Scientist: The target is the molybdopterin synthase sulfur carrier subunit from Gammaproteobacteria: MIKVFFFAQIREMTGVSSLNVLEKHADIASLIISLSQIGDNWKIAFSSSKLLVAVNHTLVSKNHPLNSGDEVAFFPPVTGG

The starting antibody Fv, numbered sequentially along its heavy (HC) and light (LC) chains, is: VH: QVQLQESGPGLVKPSETLSLTCTVSGFSLTIYHVHWVRQAPGKGLEWLGVIYYFGILIYNTPFTSRLTISVDTSKNQFSLKLSSVTAADTAVYYCAREDGDAFDHWGQGTLVTVSS VL: EIVLTQSPDFQSVTPKEKVTITCRASQSVSSVLHWYQQKPDQSPKLLIKHASELASGIPSRFSGSGSGTDFTLTINSLEAEDAATYYCQQTFQHPWTFGQGTKLEIK

A model of the two together, with the target as the first chain:
Amino acid sequence: MIKVFFFAQIREMTGVSSLNVLEKHADIASLIISLSQIGDNWKIAFSSSKLLVAVNHTLVSKNHPLNSGDEVAFFPPVTGG
Amino acid sequence: QVQLQESGPGLVKPSETLSLTCTVSGFSLTIYHVHWVRQAPGKGLEWLGVIYYFGILIYNTPFTSRLTISVDTSKNQFSLKLSSVTAADTAVYYCAREDGDAFDHWGQGTLVTVSS
Amino acid sequence: EIVLTQSPDFQSVTPKEKVTITCRASQSVSSVLHWYQQKPDQSPKLLIKHASELASGIPSRFSGSGSGTDFTLTINSLEAEDAATYYCQQTFQHPWTFGQGTKLEIK
Repeated sequence: MIKVFFFAQIREMTGVSSLNVLEKHADIASLIISLSQIGDNWKIAFSSSKLLVAVNHTLVSKNHPLNSGDEVAFFPPVTGG
Repeated sequence: QVQLQESGPGLVKPSETLSLTCTVSGFSLTIYHVHWVRQAPGKGLEWLGVIYYFGILIYNTPFTSRLTISVDTSKNQFSLKLSSVTAADTAVYYCAREDGDAFDHWGQGTLVTVSS
Repeated sequence: EIVLTQSPDFQSVTPKEKVTITCRASQSVSSVLHWYQQKPDQSPKLLIKHASELASGIPSRFSGSGSGTDFTLTINSLEAEDAATYYCQQTFQHPWTFGQGTKLEIK
């Protein structure tokens, strides 16, 4: 089981701050595909090439493997001041 | 022919766990998603949650600590467990099939009464 | 969460008349709003999806309109069998929510 957190605009677009994922996903890219299937607002939220993701508090690439017990966080791109 | 049927005990004691099963036919749980919805007597409809076949769970916020939704696609069964029930959980419980965001088919509903 | 407020809560109506029920969302739901009919002791039945798309098998006297925050269900020539409670629902974002319901009775 993997726990997923959504921050900032991603949380606001989906209406969800966190959820559990029971099915195994090989990597972040496959997880994003599943999340995008929930609805149109999810597809839009996860469509940016600038989407940031962390696994267990460490920023990772979309090919990063996922293991049971991982915590995944999704952030929108950082905006400059 | 699309059918959904809820089943489970009609009476549950306070603090115990409410368990329901929705048995489906005429469609695949790998193609359509089924949600749980409830309706307290004389009240409106309340969405409870869903499990998507790709293994993602979404619950309505008040239920996140008490609700477990599961699916067994080989048995065409969609299940709900609600722990630590109170009288406020007395309701008719429905399973409903989603097609394009709307609930196009509903089960007949099953009344669960929480009483000592 | 998005709150849906229906008007009126209750309406006593005469057959053959036009009936209008409204649903207002606390924030925009685009056109991702649906209408259901529920008769006493029955399950809800889908009438309208995506604000204006008539569901399969629903009589053409039912229609829906609106977008954003303001939506309307219309019954153009009320039939006695239309006595029921009507609910709007948004599925634009989770959690999915329903309006409080509008009960129509026949005079």

The structures here are modeled, so every effect on binding is a prediction, not a measurement.

The first step is HC Ile58Trp, where the isoleucine rests against target Val16, Leu19, Ile38 and Trp42. What happens?

Colleague: It comes out far behind the start in the prediction, with no reliable binding pose. The indole is probably too bulky for this hydrophobic patch.

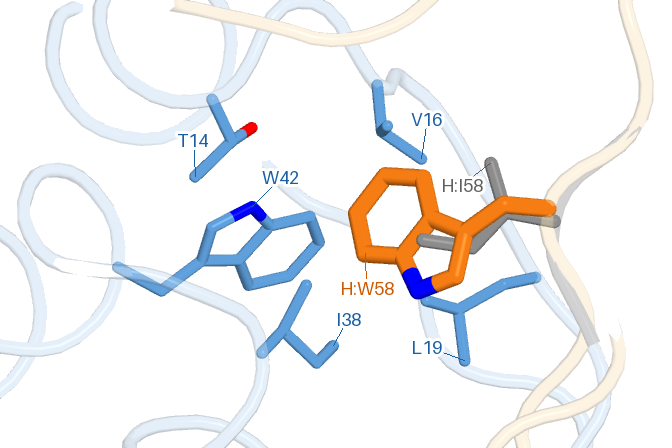
HC Ile58Trp is overlaid on the earlier pose, with the old side chain gray, the new one orange, and target residues including Val16, Leu19 and Trp42 blue. The close-ups each come from a single predicted structure, whose polar contacts are dashed; a bond that most other predictions lack is treated as absent in the text.

Scientist: HC Leu57 touches target Leu22 and hydrogen-bonds, backbone to backbone, with target Asn20. What about Leu57Thr?

Colleague: That is expected to hurt. The pose is uncertain, but the shorter, more polar threonine may bury less nonpolar surface.

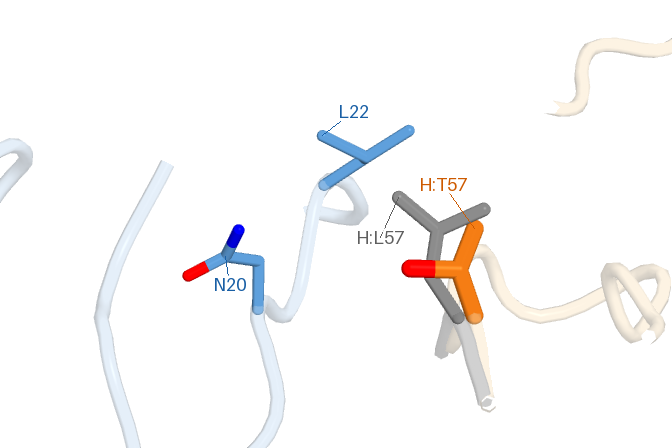
HC Leu57Thr is shown beside target Asn20 and Leu22.

Scientist: HC Ile56 nestles among target Leu19, Val21, Ser34, Leu35 and Ile38. How does Ile56Leu fare?

Colleague: It is predicted to weaken binding greatly, and no dependable pose emerges. Leucine has the same size but branches differently, which suggests that this pocket selects for shape.

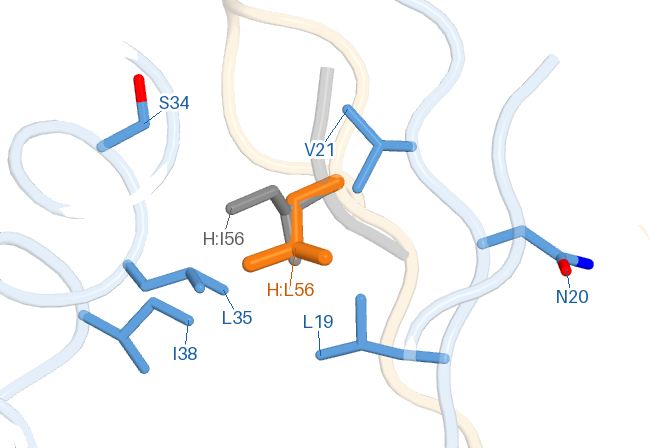
HC Ile56Leu is overlaid on the earlier pose among target Leu19, Val21, Leu35 and Ile38.

Scientist: And HC Tyr53Pro, replacing a tyrosine that hydrogen-bonds to target Gln37?

Colleague: It falls behind in the prediction, leaving the pose unsettled. Proline lacks the hydroxyl and restricts the backbone, possibly distorting this loop, CDR-H2.

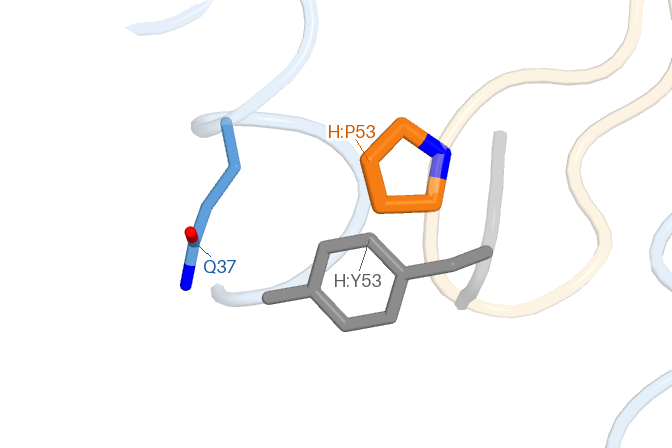
HC Tyr53Pro appears with target Gln37.

Scientist: What does HC Ile56Glu do to the residue lodged against target Leu19, Val21, Leu35 and Ile38?

Colleague: It is expected to hurt badly, so the start remains the running best. There is no trustworthy pose, but burying a charge among hydrocarbon side chains is likely costly.

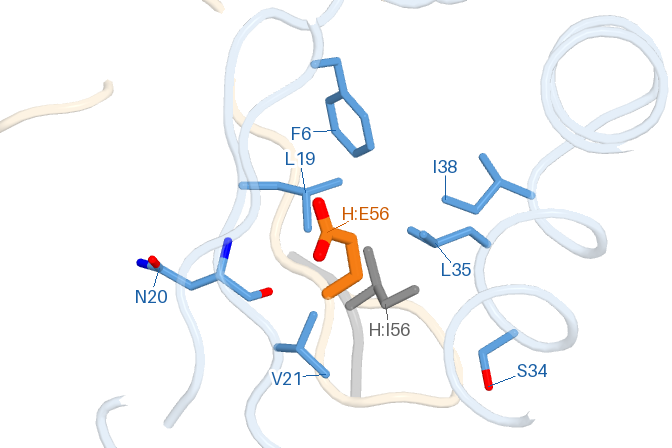
HC Ile56Glu is overlaid on the earlier pose near target Phe6, Leu19, Leu35 and Ile38.

Scientist: In CDR-L3, LC Gln93 hydrogen-bonds to the backbone of target Glu12. What comes of Gln93Leu?

Colleague: It comes out far ahead in the prediction and becomes the running best. Leucine gives up that bond and lies against target Thr14 and Gly15, while HC Tyr53 gains a backbone hydrogen bond to target Lys24. Covering the surface around the glycine may be worth more than a polar contact that competes with water.

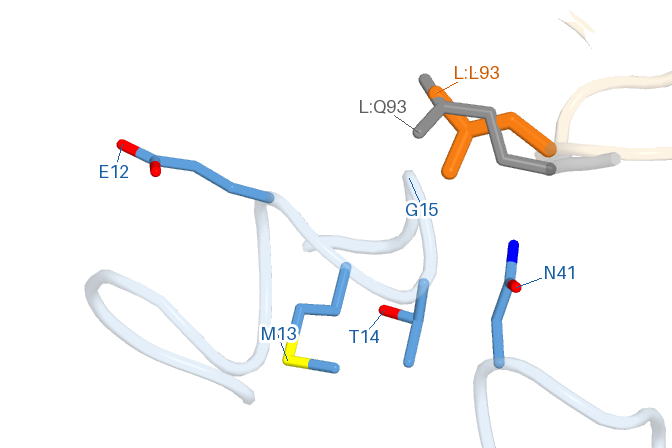
LC Gln93Leu is shown with target Glu12, Thr14 and Gly15.

Scientist: In that design, HC Ile58 contacts target Leu19, Ile38 and Trp42. How about Ile58Val?

Colleague: Binding is predicted to weaken sharply. Valine only grazes target Val16 and Leu19, and the bond from HC Tyr53 to target Lys24 disappears. With tryptophan apparently too large and valine too small, the site seems to need a close fit.

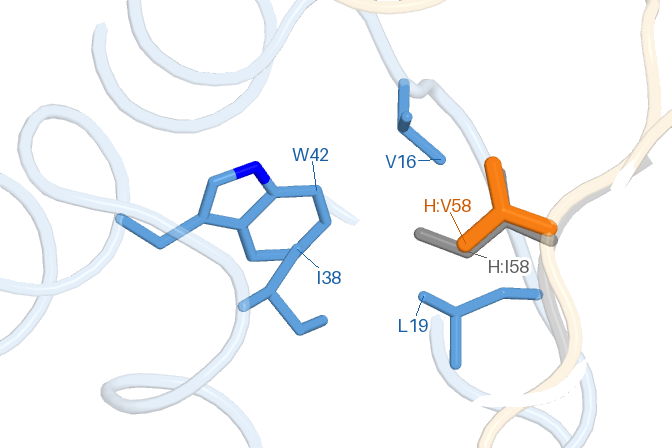
HC Ile58Val appears among target Val16, Leu19, Ile38 and Trp42.

Scientist: LC Val32, in CDR-L1, has no lasting contact with the target. What does Val32Lys do?

Colleague: It is expected to help, and it joins LC Gln93Leu in the running best. Lysine forms a salt bridge with target Asp40, its length presumably bringing a positive charge to an acid beyond valine's reach.

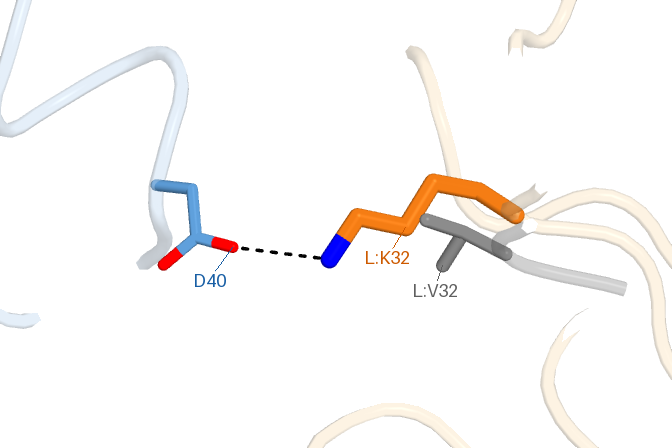
LC Val32Lys is shown with target Asp40.

Scientist: HC Ile31, in CDR-H1, also lacks a consistent target contact. And Ile31Ser?

Colleague: It comes out ahead in the prediction and is carried forward too. Serine makes no regular contact either, and LC His94 loses its backbone hydrogen bond with target Thr14. The contacts don't explain this gain.

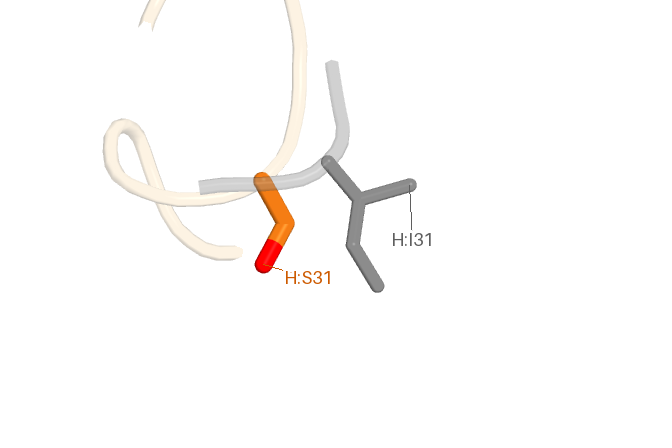
HC Ile31Ser is shown with the old binder overlaid on the new pose and no target residue near enough to draw.

Scientist: LC His94 now leans on target Val16 and Trp42. What happens with His94Trp?

Colleague: That is predicted to weaken binding. Tryptophan keeps those neighbors, adds target Ile38 and restores the backbone bond with target Thr14. However, HC Ile58 loses target Val16 and Leu19, and HC Leu57 loses target Met1. The larger ring may crowd the heavy chain off a patch they share.

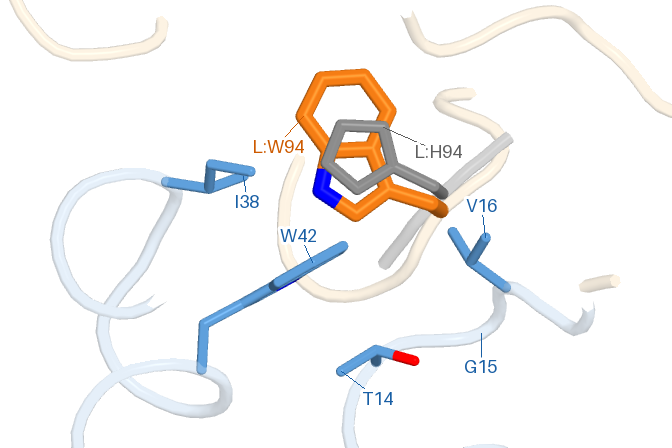
LC His94Trp appears with target Thr14, Val16, Ile38 and Trp42.

Scientist: What about LC Leu93Arg, where the leucine covers target Thr14 and Gly15?

Colleague: The prediction is about level, so leucine stays. Arginine lies against target Gly15 and hydrogen-bonds to the target Glu12 backbone, as glutamine does. Leucine and arginine share the Gly15 contact that glutamine lacks, so that coverage may matter more than being strictly nonpolar.

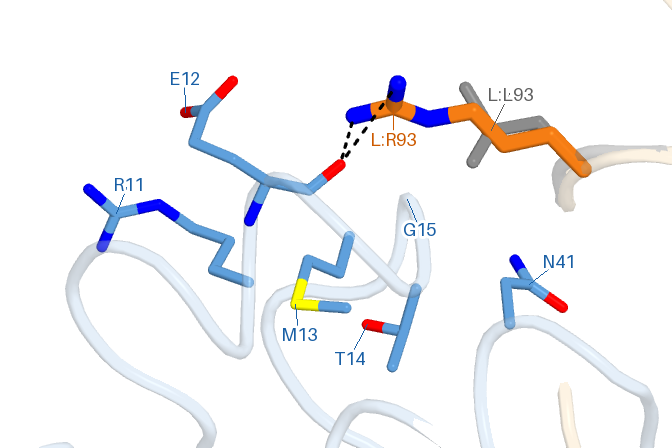
LC Leu93Arg is shown near target Glu12, Thr14 and Gly15.

Scientist: HC Tyr59 only brushes target Asn20. How does Tyr59Leu compare?

Colleague: It is expected to hurt. Leucine makes no persistent contact. Although LC His94 regains its bond with target Thr14, HC Phe54 loses a backbone hydrogen bond to target His25, and HC Leu57 no longer nestles against target Met1 and Asn20. The tyrosine may help hold CDR-H2 in position.

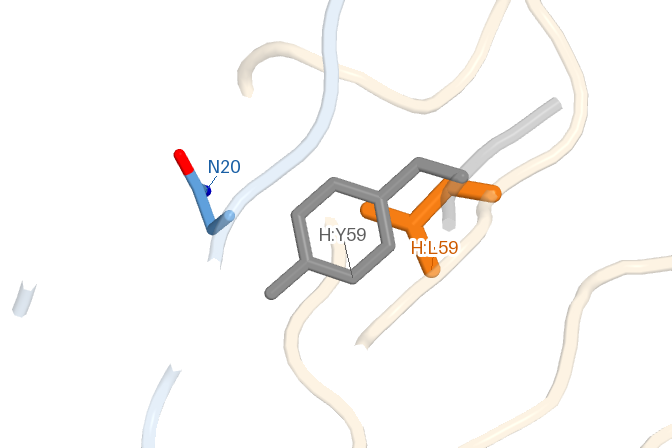
HC Tyr59Leu appears beside target Asn20.

Scientist: On the running best, HC Ile56 touches target Leu19, Ser34, Leu35 and Ile38. What does Ile56Glu do in this setting?

Colleague: It again lands far behind in the prediction, without a reliable pose. The mutations gained elsewhere apparently cannot offset a charge in this hydrophobic pocket.

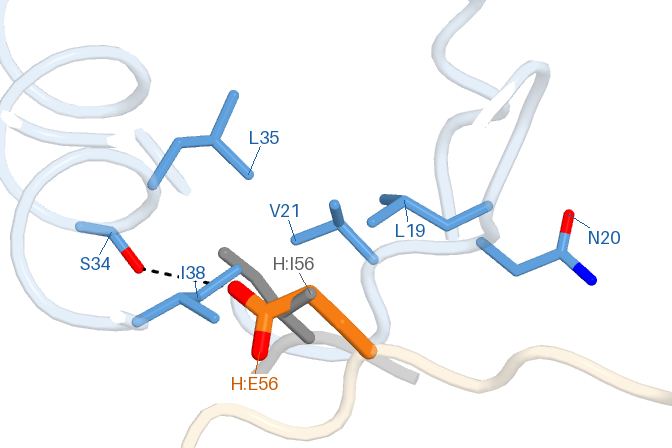
HC Ile56Glu is shown among target Leu19, Ser34, Leu35 and Ile38.

Scientist: HC Leu57 now rests on target Met1 and Asn20, keeping its backbone bond with the latter. And Leu57Thr here?

Colleague: Binding is again predicted to weaken. Threonine retains the backbone bond but settles against target Leu22 instead, and HC Phe54 loses its bond to target His25. Threonine may be too short to cover the surface that leucine does.

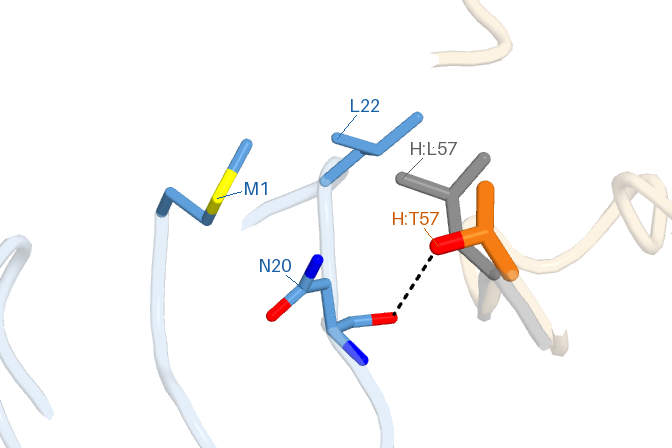
HC Leu57Thr appears with target Met1, Asn20 and Leu22.

Scientist: Besides bonding to target His25, HC Phe54 lies along the target helix at Ser34, Gln37 and Ile38. What about Phe54Ser?

Colleague: The prediction is essentially unchanged, and phenylalanine stays. Serine merely skims target Lys24, His25 and Ser34. The contacts don't explain why so little changes, though the ring may contribute less than its position suggests.

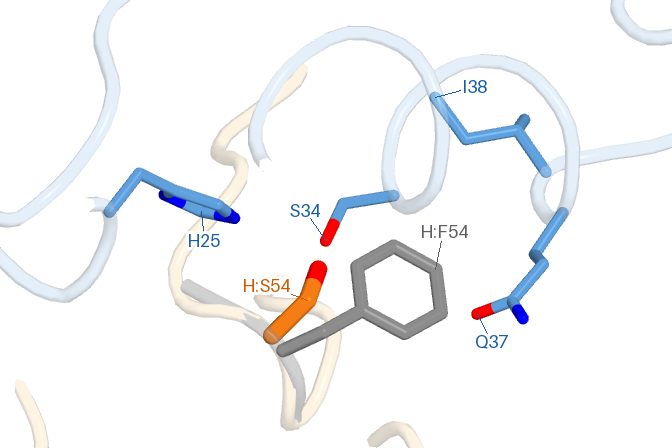
HC Phe54Ser is shown with target His25, Ser34, Gln37 and Ile38.

Scientist: How does HC Leu57Ser fare, replacing the leucine against target Met1 and Asn20?

Colleague: It is expected to hurt a great deal. Only the backbone bond with target Asn20 remains at this position. Serine lacks even threonine's methyl group, which may explain the larger penalty.

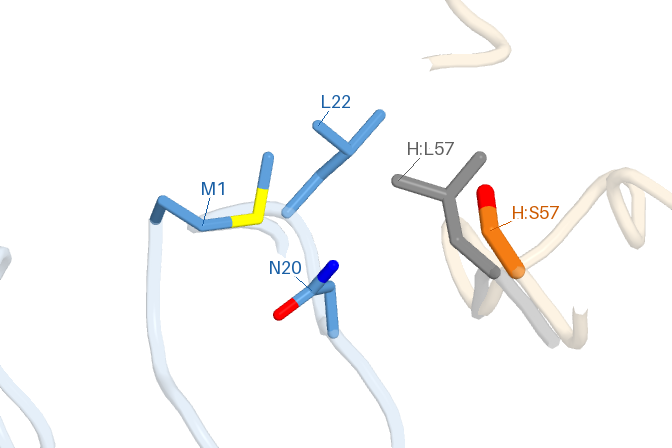
HC Leu57Ser appears near target Met1, Asn20 and Leu22.

Scientist: And HC Leu57Glu, starting from those same leucine contacts?

Colleague: It trails far behind in the prediction. Glutamate keeps the backbone bond and touches target Leu22 rather than Met1, while LC His94 recovers its bond with target Thr14. A carboxylate with no salt-bridge partner is probably a poor substitute for leucine's nonpolar tip.

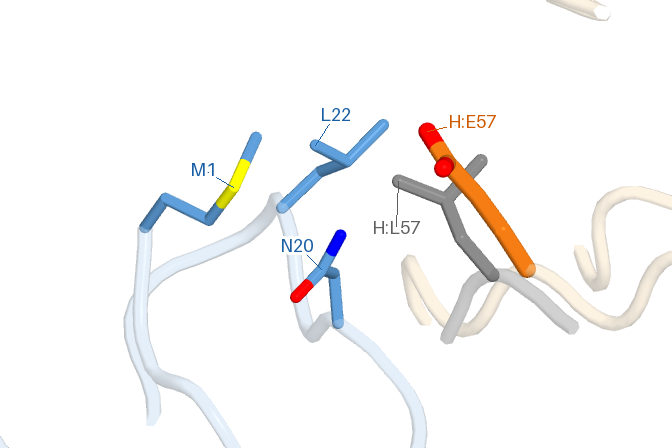
HC Leu57Glu is shown alongside target Met1, Asn20 and Leu22.

Scientist: What if that leucine on target Met1 and Asn20 becomes a neutral amide, in HC Leu57Gln?

Colleague: That is also predicted to weaken binding greatly. The backbone bond with target Asn20 persists and LC His94 regains its bond with target Thr14, but leucine's packing is gone. Charge alone therefore seems not to be the problem. Lost hydrophobic contact fits all the replacements here.

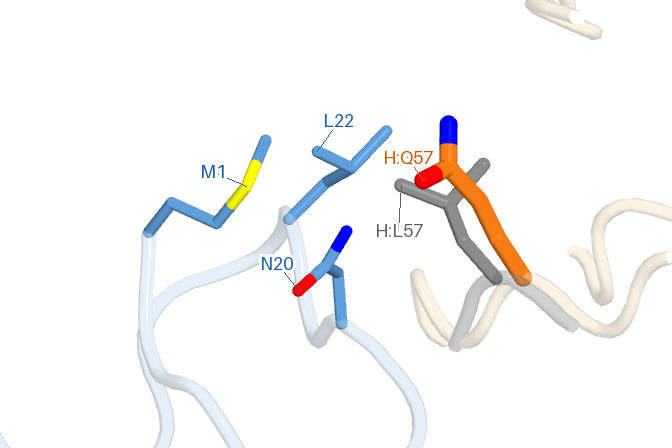
HC Leu57Gln appears beside target Met1, Asn20 and Leu22.

Scientist: Which design is best overall?

Colleague: The one carrying LC Gln93Leu, LC Val32Lys and HC Ile31Ser, which comes out far ahead of the start in the prediction and has a confidently modeled interface: VH: QVQLQESGPGLVKPSETLSLTCTVSGFSLTSYHVHWVRQAPGKGLEWLGVIYYFGILIYNTPFTSRLTISVDTSKNQFSLKLSSVTAADTAVYYCAREDGDAFDHWGQGTLVTVSS VL: EIVLTQSPDFQSVTPKEKVTITCRASQSVSSKLHWYQQKPDQSPKLLIKHASELASGIPSRFSGSGSGTDFTLTINSLEAEDAATYYCQQTFLHPWTFGQGTKLEIK

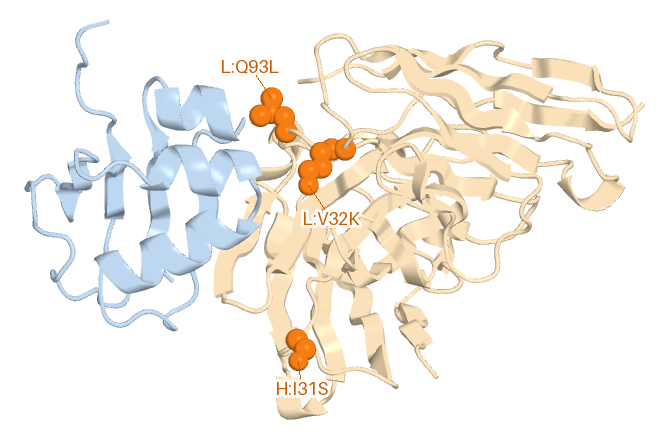
The final complex shows the target in pale blue and the binder in pale orange, with side chains that differ from the start as orange spheres.

Scientist: So what does this target want from a binder?

Colleague: The predictions favor a closely fitted hydrophobic core in CDR-H2. HC Gly55 and Leu57 pair with the target backbone at Leu22 and Asn20, while isoleucines at HC 56 and 58 fill the space between the target's strand and its helical residues. HC 57 does best with leucine, since its backbone bond alone is not enough. Tyrosine is preferred to proline at HC 53 and to leucine at HC 59, whereas HC 54 tolerates serine.

Around that core, the predictions favor lysine at LC 32 opposite target Asp40, leucine or arginine at LC 93 over target Gly15, and histidine at LC 94 against target Val16 and Trp42. Serine is favored at HC 31 for unclear reasons. They argue against charge or altered branching at HC 56, polar side chains at HC 57, a larger or smaller residue at HC 58, and extra bulk at LC 94.